Engineer: The target is a dinitrogenase iron-molybdenum cofactor biosynthesis domain-containing protein.

Target sequence: MKIAVSATASDLDALVDPRFGRAPYFIIVDPDSMQFETMENSSGSAPGGTGISVAQAIVGKGVQAVLTGSCGPNAYEVLSVAGVQIIAGVSGTVRDAILSFKQGKLASTPAPDVPPHFGRTDELTSGH

Starting minibinder: SEAERRHLQEMAEEILAMIEVALKGNKPASPEVLRRIERKFARLQRKLRYSRERGYFDESVREIERGIERLRAQQ

This is the structural model for those sequences.
Amino acid sequence: MKIAVSATASDLDALVDPRFGRAPYFIIVDPDSMQFETMENSSGSAPGGTGISVAQAIVGKGVQAVLTGSCGPNAYEVLSVAGVQIIAGVSGTVRDAILSFKQGKLASTPAPDVPPHFGRTDELTSGH
Amino acid sequence: SEAERRHLQEMAEEILAMIEVALKGNKPASPEVLRRIERKFARLQRKLRYSRERGYFDESVREIERGIERLRAQQ
């Protein structure tokens, strides 16, 4: 089983990067052995559209889950179609995020990383 | 306009990426995944119907149609 973590640097002591599509690195790790490889995101500085290509690359790594701070709607859709579990709202070090995942303390994000009531009162409009 | 073309390109790119990852999967895509792709494609086609940019997307539309046919065949 492999998972991917968006990261600010290329090791487990790096912080989780809050931006799925713009994170400079992804740590691809087996959470049982903690053996990992690093995928560099060379497109992280490009304007727009980077989330889709990053999602395709992550799917190509054969991961079962992605841990990140936030994941845009386009990247979310691509990962979701591939059956990759998306866990947003993750912070702290990559190592701590992996441990929290192993302990079952993290839950899948059911939609793009936007709360149901974000920027609104009690009314929730069905997504279109 | 340029903004409209970029928006339409992003919609088409997303749909094509969804199709690609669905076809590369070890298992047939679920009916839910196929419905999501079809709904996004319908939205793109509605926007193209009234767009001066429509002709630039003829090849993308055909590629999406072929991809959807392949996904349906897996069902």
């Amino acid at each position: 089983m492999k998972i991917a973590v968006s990261a600010t640097a290329s090791d487990l002591d790096a912080l989780v990067d809050p931006r799925f599509g713009r994170a400079p690195y992804f740590i691809i790790v087996d959470p049982d052995s903690m053996q990992f490889e690093t995928m560099e995101n060379s497109s992280g500085s490009a304007p727009g559209g980077t989330g889709i290509s990053v999602a395709q690359a992550i799917v190509g790594k054969g991961v079962q889950a992605v841990l990140t701070g936030s994941c845009g709607p386009n990247a979310y859709e691509v990962l979701s179609v591939a059956g990759v579990q998306i866990i947003a709202g993750v912070s702290g070090t990559v190592r701590d995020a992996i441990l929290s995942f192993k302990q079952g303390k993290l839950a899948s994000t059911p939609a793009p990383d936007v709360p149901p009531h974000f920027g609104r009162t009690d009314e929730l409009t069905s997504g279109h | 306009s340029e903004a409209e073309r970029r928006h339409l390109q992003e919609m088409a790119e997303e749909i094509l990426a969804m199709i690609e990852v669905a076809l590369k999967g070890n298992k047939p895509a679920s009916p839910e995944v196929l419905r999501r792709i079809e709904r996004k494609f319908a939205r793109l086609q509605r926007k193209l119907r009234y767009s001066r940019e429509r002709g630039y997307f003829d090849e993308s539309v055909r590629e999406i149609e072929r991809g959807i046919e392949r996904l349906r065949a897996q069902q």

Analyst: Every structure and outcome here is a computed prediction, with no experiment to confirm it.

Engineer: The first round changes the binder's E to D at position 20, in helix 1. What happens?

Analyst: Computed binding goes up, and D20 enters the working design. Both side chains hydrogen-bond to the target's Q56. Aspartate is shorter, so it may hold that bond with less flexibility.

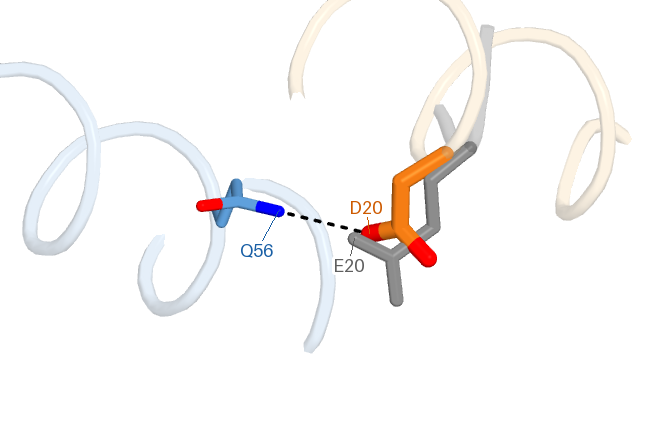
E to D at position 20 beside target Q56, with the old side chain gray, the new one orange and target residues blue. These views use one predicted model apiece and draw its polar contacts as dashes; the discussion ignores those that don't recur across predictions.

Engineer: What about E to S at position 13, in the same helix?

Analyst: That is predicted to destabilize the complex greatly, so E13 stays. Glutamate rests against the target's I52, while serine hardly reaches it, though that alone need not be the cause.

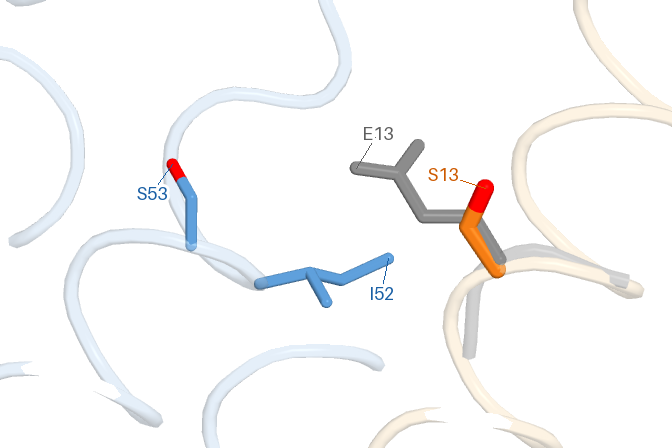
E to S at position 13, with target I52 and S53.

Engineer: And E to L at position 2, near the start of helix 1?

Analyst: Computed binding is essentially unchanged, and E2 remains. Neither residue makes lasting contact with the target, so leucine presumably finds nothing there to bury itself against.

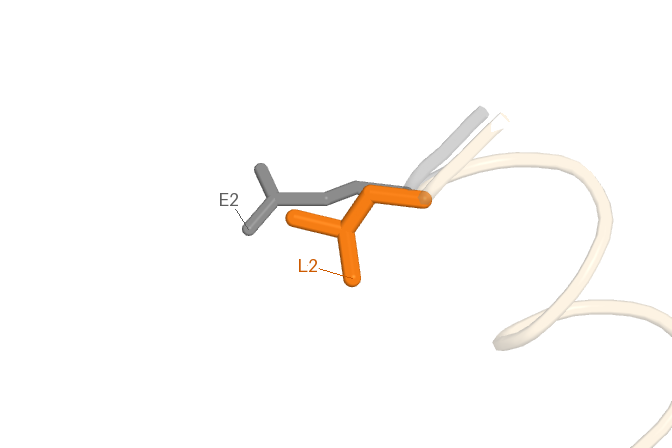
E to L at position 2, with no target residue near enough to draw.

Engineer: In helix 2, how does K to E at position 40 fare?

Analyst: Computed binding drops sharply, so we keep K40. The lysine lies against the target's E77, whereas the variant cannot be placed reliably on the target. Repulsion between neighboring carboxylates is a likely reason.

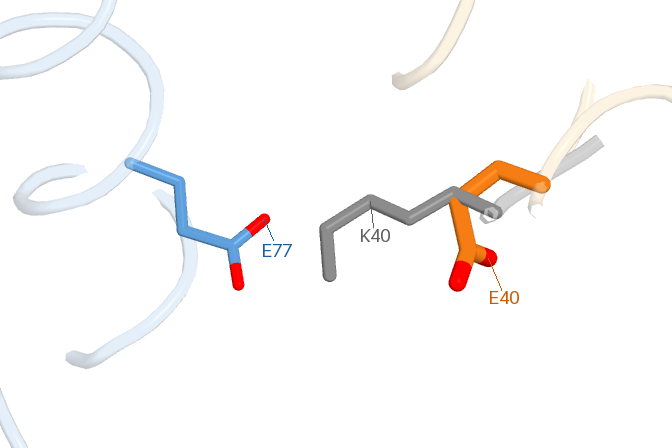
K to E at position 40, with target E77.

Engineer: Back in helix 1, what does A to V at position 17 do?

Analyst: It is predicted to destabilize the complex severely, and A17 stays. Alanine fits against target Q56 and V78, and valine reaches I52 as well. Binder K40 gains a salt bridge to target E77, but binder R36 loses its own. The binder's E14 also leaves target N74, and its M18 leaves target V81. The branched side chain may be too bulky here, displacing its neighbors.

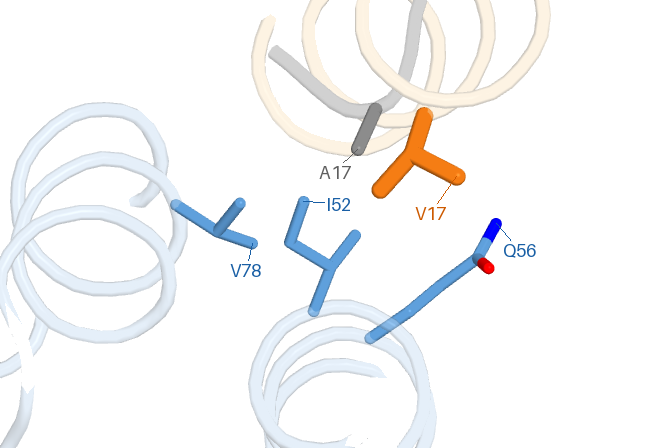
A to V at position 17, with target I52, Q56 and V78.

Engineer: What follows from E to G at position 13?

Analyst: A large fall in computed binding, so E13 is retained. Like serine, glycine gives up most of the contact with target I52. Its flexible backbone could also loosen the helix.

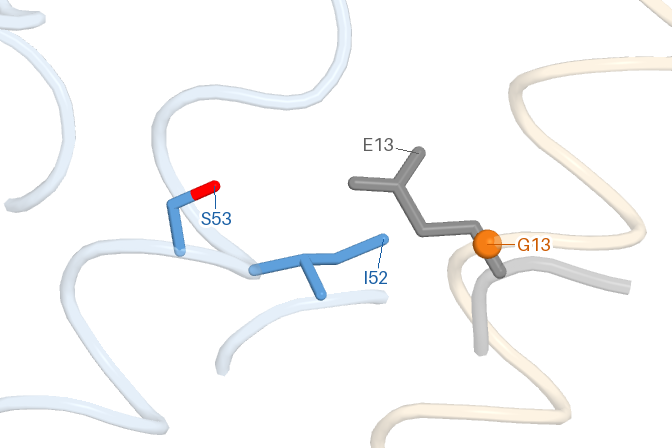
E to G at position 13, with target I52 and S53.

Engineer: This round combines E to L at position 14, V to K at position 21 and A to I at position 22, all in helix 1. What is the result?

Analyst: Together they are predicted to stabilize the complex, and all three join the working design. Binder E14 touches target N74 but sits near the like-charged E77; leucine removes that charge, keeps N74 and adds I52. Binder I22 settles against target V81, which alanine only grazes. Binder K21 retains target Q56, V59 and A82 but lets go of V78 and V81.

Elsewhere, binder K40 gains a salt bridge to target E77. The hydrogen bonds from binder D20 to target Q56 and from binder R36 to target S80 disappear, as does binder V33's contact with target V81. Less repulsion and new hydrophobic packing may outweigh those losses, but no single substitution can take the credit.

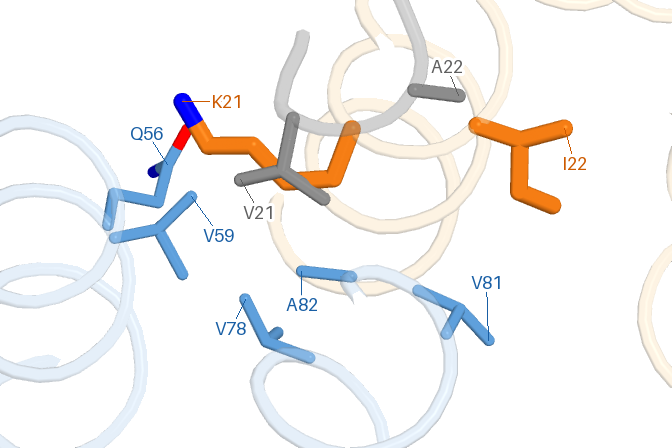
V to K at position 21 and A to I at position 22, with target Q56, V59, V78, V81 and A82.

Engineer: How about A to R at position 17?

Analyst: Computed binding goes down steeply, so alanine stays. It sits against target Q56, while the arginine variant has no dependable placement. Taken with valine, this suggests there is room only for a small side chain.

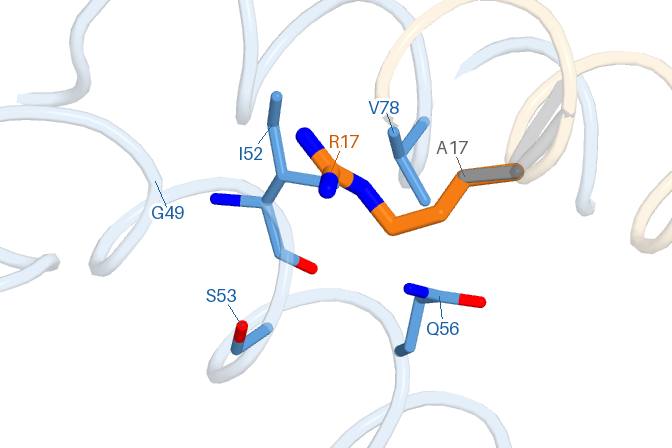
A to R at position 17, overlaid on the earlier design's pose, with target G49, I52, S53, Q56 and V78.

Engineer: What about L to A at position 14, M to Y at position 18 and R to N at position 36 together?

Analyst: The set is predicted to destabilize the complex strongly and is dropped. In the working design, L14 meets target I52 and N74, M18 lies across target E77 and V81, and R36 reaches from helix 2 to form a salt bridge with E77. The variant's arrangement is uncertain. Lost packing, a bulky ring or the missing positive charge could each contribute.

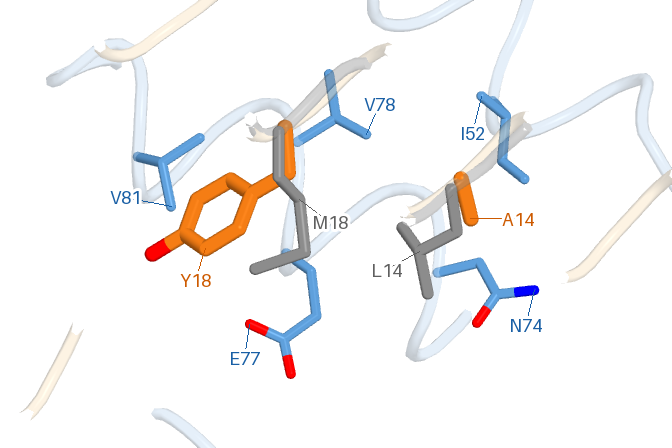
L to A at position 14 and M to Y at position 18, overlaid on the earlier pose, with target I52, N74, E77, V78 and V81.

Engineer: And M to Y at position 18 with K to T at position 21 and K to R at position 40?

Analyst: Computed binding falls far, and none is kept. These substitutions alter residues that contact target Q56, V59, E77, V81 and A82, and no trustworthy arrangement emerges. Arginine preserves the charge that pairs with E77. Tyrosine appears in this round and the previous one, making it a suspect, but its effect is not isolated.

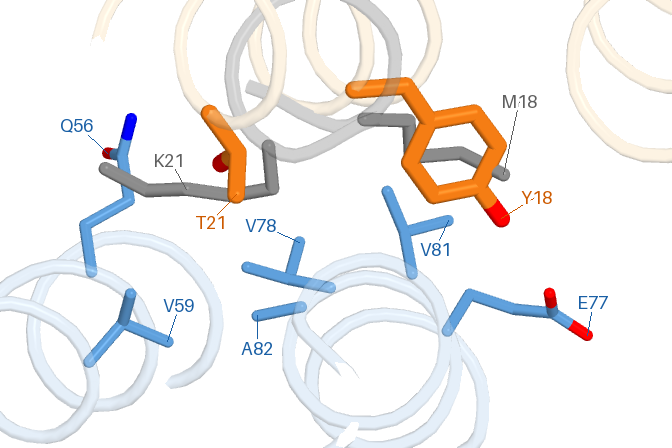
K to T at position 21 and M to Y at position 18, with target Q56, V59, E77, V78, V81 and A82.

Engineer: What does L to N at position 14 do alone?

Analyst: It sends computed binding down sharply, so L14 stays. Leucine rests on target I52 and N74; with asparagine, the binder has no clear placement. A polar amide probably suits the hydrophobic I52 poorly.

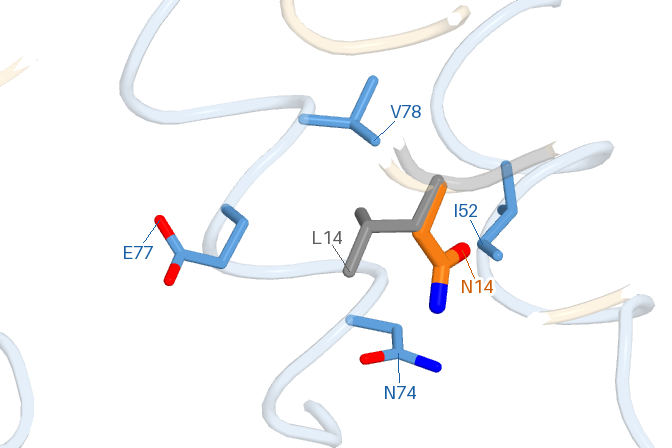
L to N at position 14, overlaid on the earlier pose, with target I52, N74, E77 and V78.

Engineer: And L to E at position 14?

Analyst: Restoring the starting residue is predicted to destabilize the complex greatly, and leucine remains. The variant's contacts cannot be read reliably, but glutamate would bring negative charge back near target E77. This suggests leucine matters to the earlier combined gain.

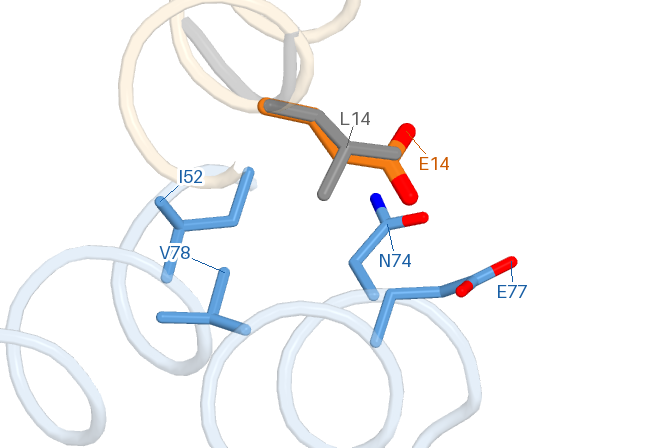
L to E at position 14, overlaid on the earlier pose, with target I52, N74, E77 and V78.

Engineer: How does L to Q at position 14 compare?

Analyst: Computed binding is again far below the working design's, which keeps L14. Glutamine is uncharged yet also leaves the placement unresolved, so avoiding repulsion seems insufficient. Leucine's hydrophobic surface probably matters too.

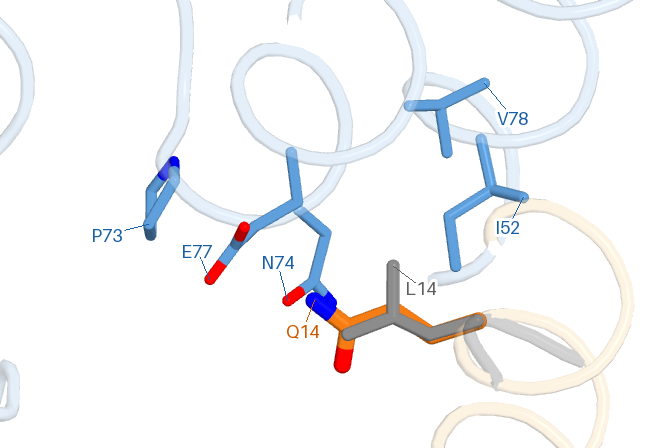
L to Q at position 14, overlaid on the earlier pose, with target I52, P73, N74, E77 and V78.

Engineer: What happens with K to V at position 21?

Analyst: This return to the starting residue is predicted to stabilize the complex and is carried forward. Valine keeps target Q56, V59 and A82 and regains V78. Binder D20 again hydrogen-bonds to target Q56, and binder V33 again meets target V81. A compact nonpolar side chain seems to suit this largely hydrophobic patch, so the earlier combination probably gains despite its lysine.

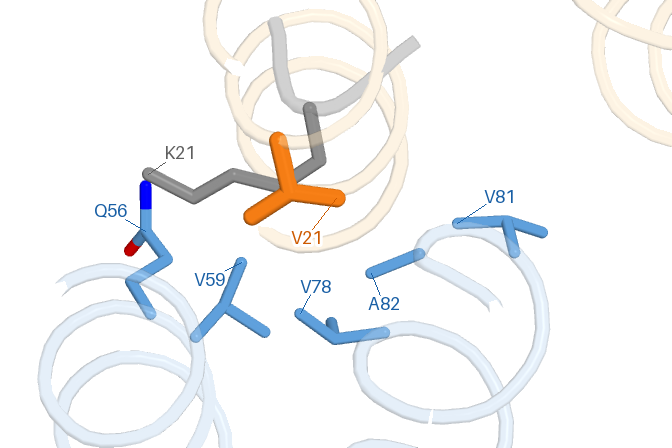
K to V at position 21, with target Q56, V59, V78, V81 and A82.

Engineer: What about E to R at position 13?

Analyst: Computed binding holds about level, and E13 stays. Arginine also leans on target I52, and binder E10 gains a contact there. Negative charge at position 13 appears unnecessary.

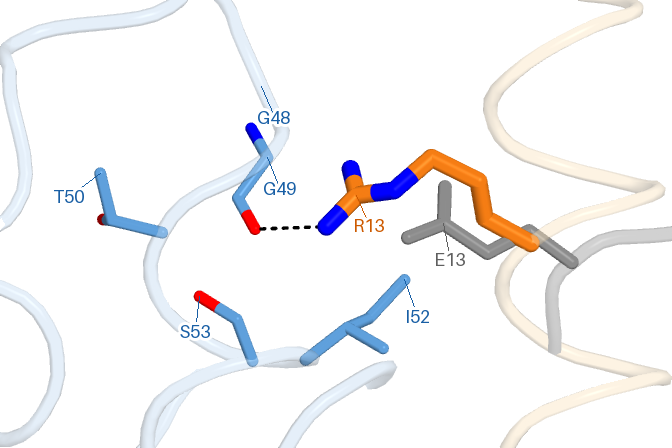
E to R at position 13, with target G48, G49, T50, I52 and S53.

Engineer: And E to D at position 13?

Analyst: There is little change in computed binding, so the working design stands. Aspartate only brushes target I52, just as serine and glycine do, so the contacts do not explain their large losses.

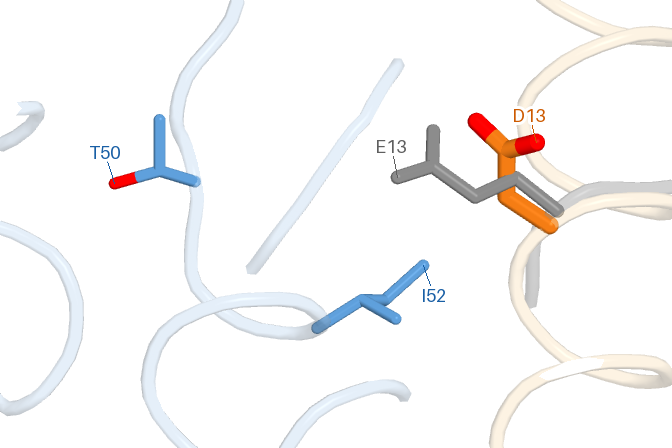
E to D at position 13, with target T50 and I52.

Engineer: Which design ranks highest overall?

Analyst: The one with E to L at position 14, E to D at position 20 and A to I at position 22. Its computed binding is far above the start's, and its interface is predicted with confidence.

Final sequence: SEAERRHLQEMAELILAMIDVILKGNKPASPEVLRRIERKFARLQRKLRYSRERGYFDESVREIERGIERLRAQQ

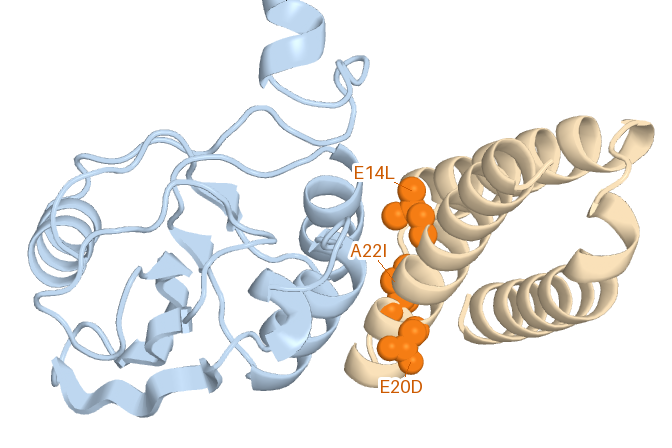
The whole final complex, with the target pale blue, the binder pale orange and side chains that differ from the start as orange spheres.

Engineer: What does this target want from a binder?

Analyst: The predictions favor a hydrophobic face on helix 1: L14 against target N74, M18 across target E77 and V81, I22 on target V81, and V21 among target Q56, V59, V78 and A82. A small A17 and a hydrogen-bonding D20 suit the target's Q56. From helix 2, V33 adds packing on target V81, while positive R36 and K40 form salt bridges with target E77.

Binder position 13 tolerates the charged E, R and D, while serine and glycine fare badly in an earlier working design. The predictions also argue against polar residues at 14, bulk at 17, lysine at 21 and negative charge at 40, and less certainly against tyrosine at 18.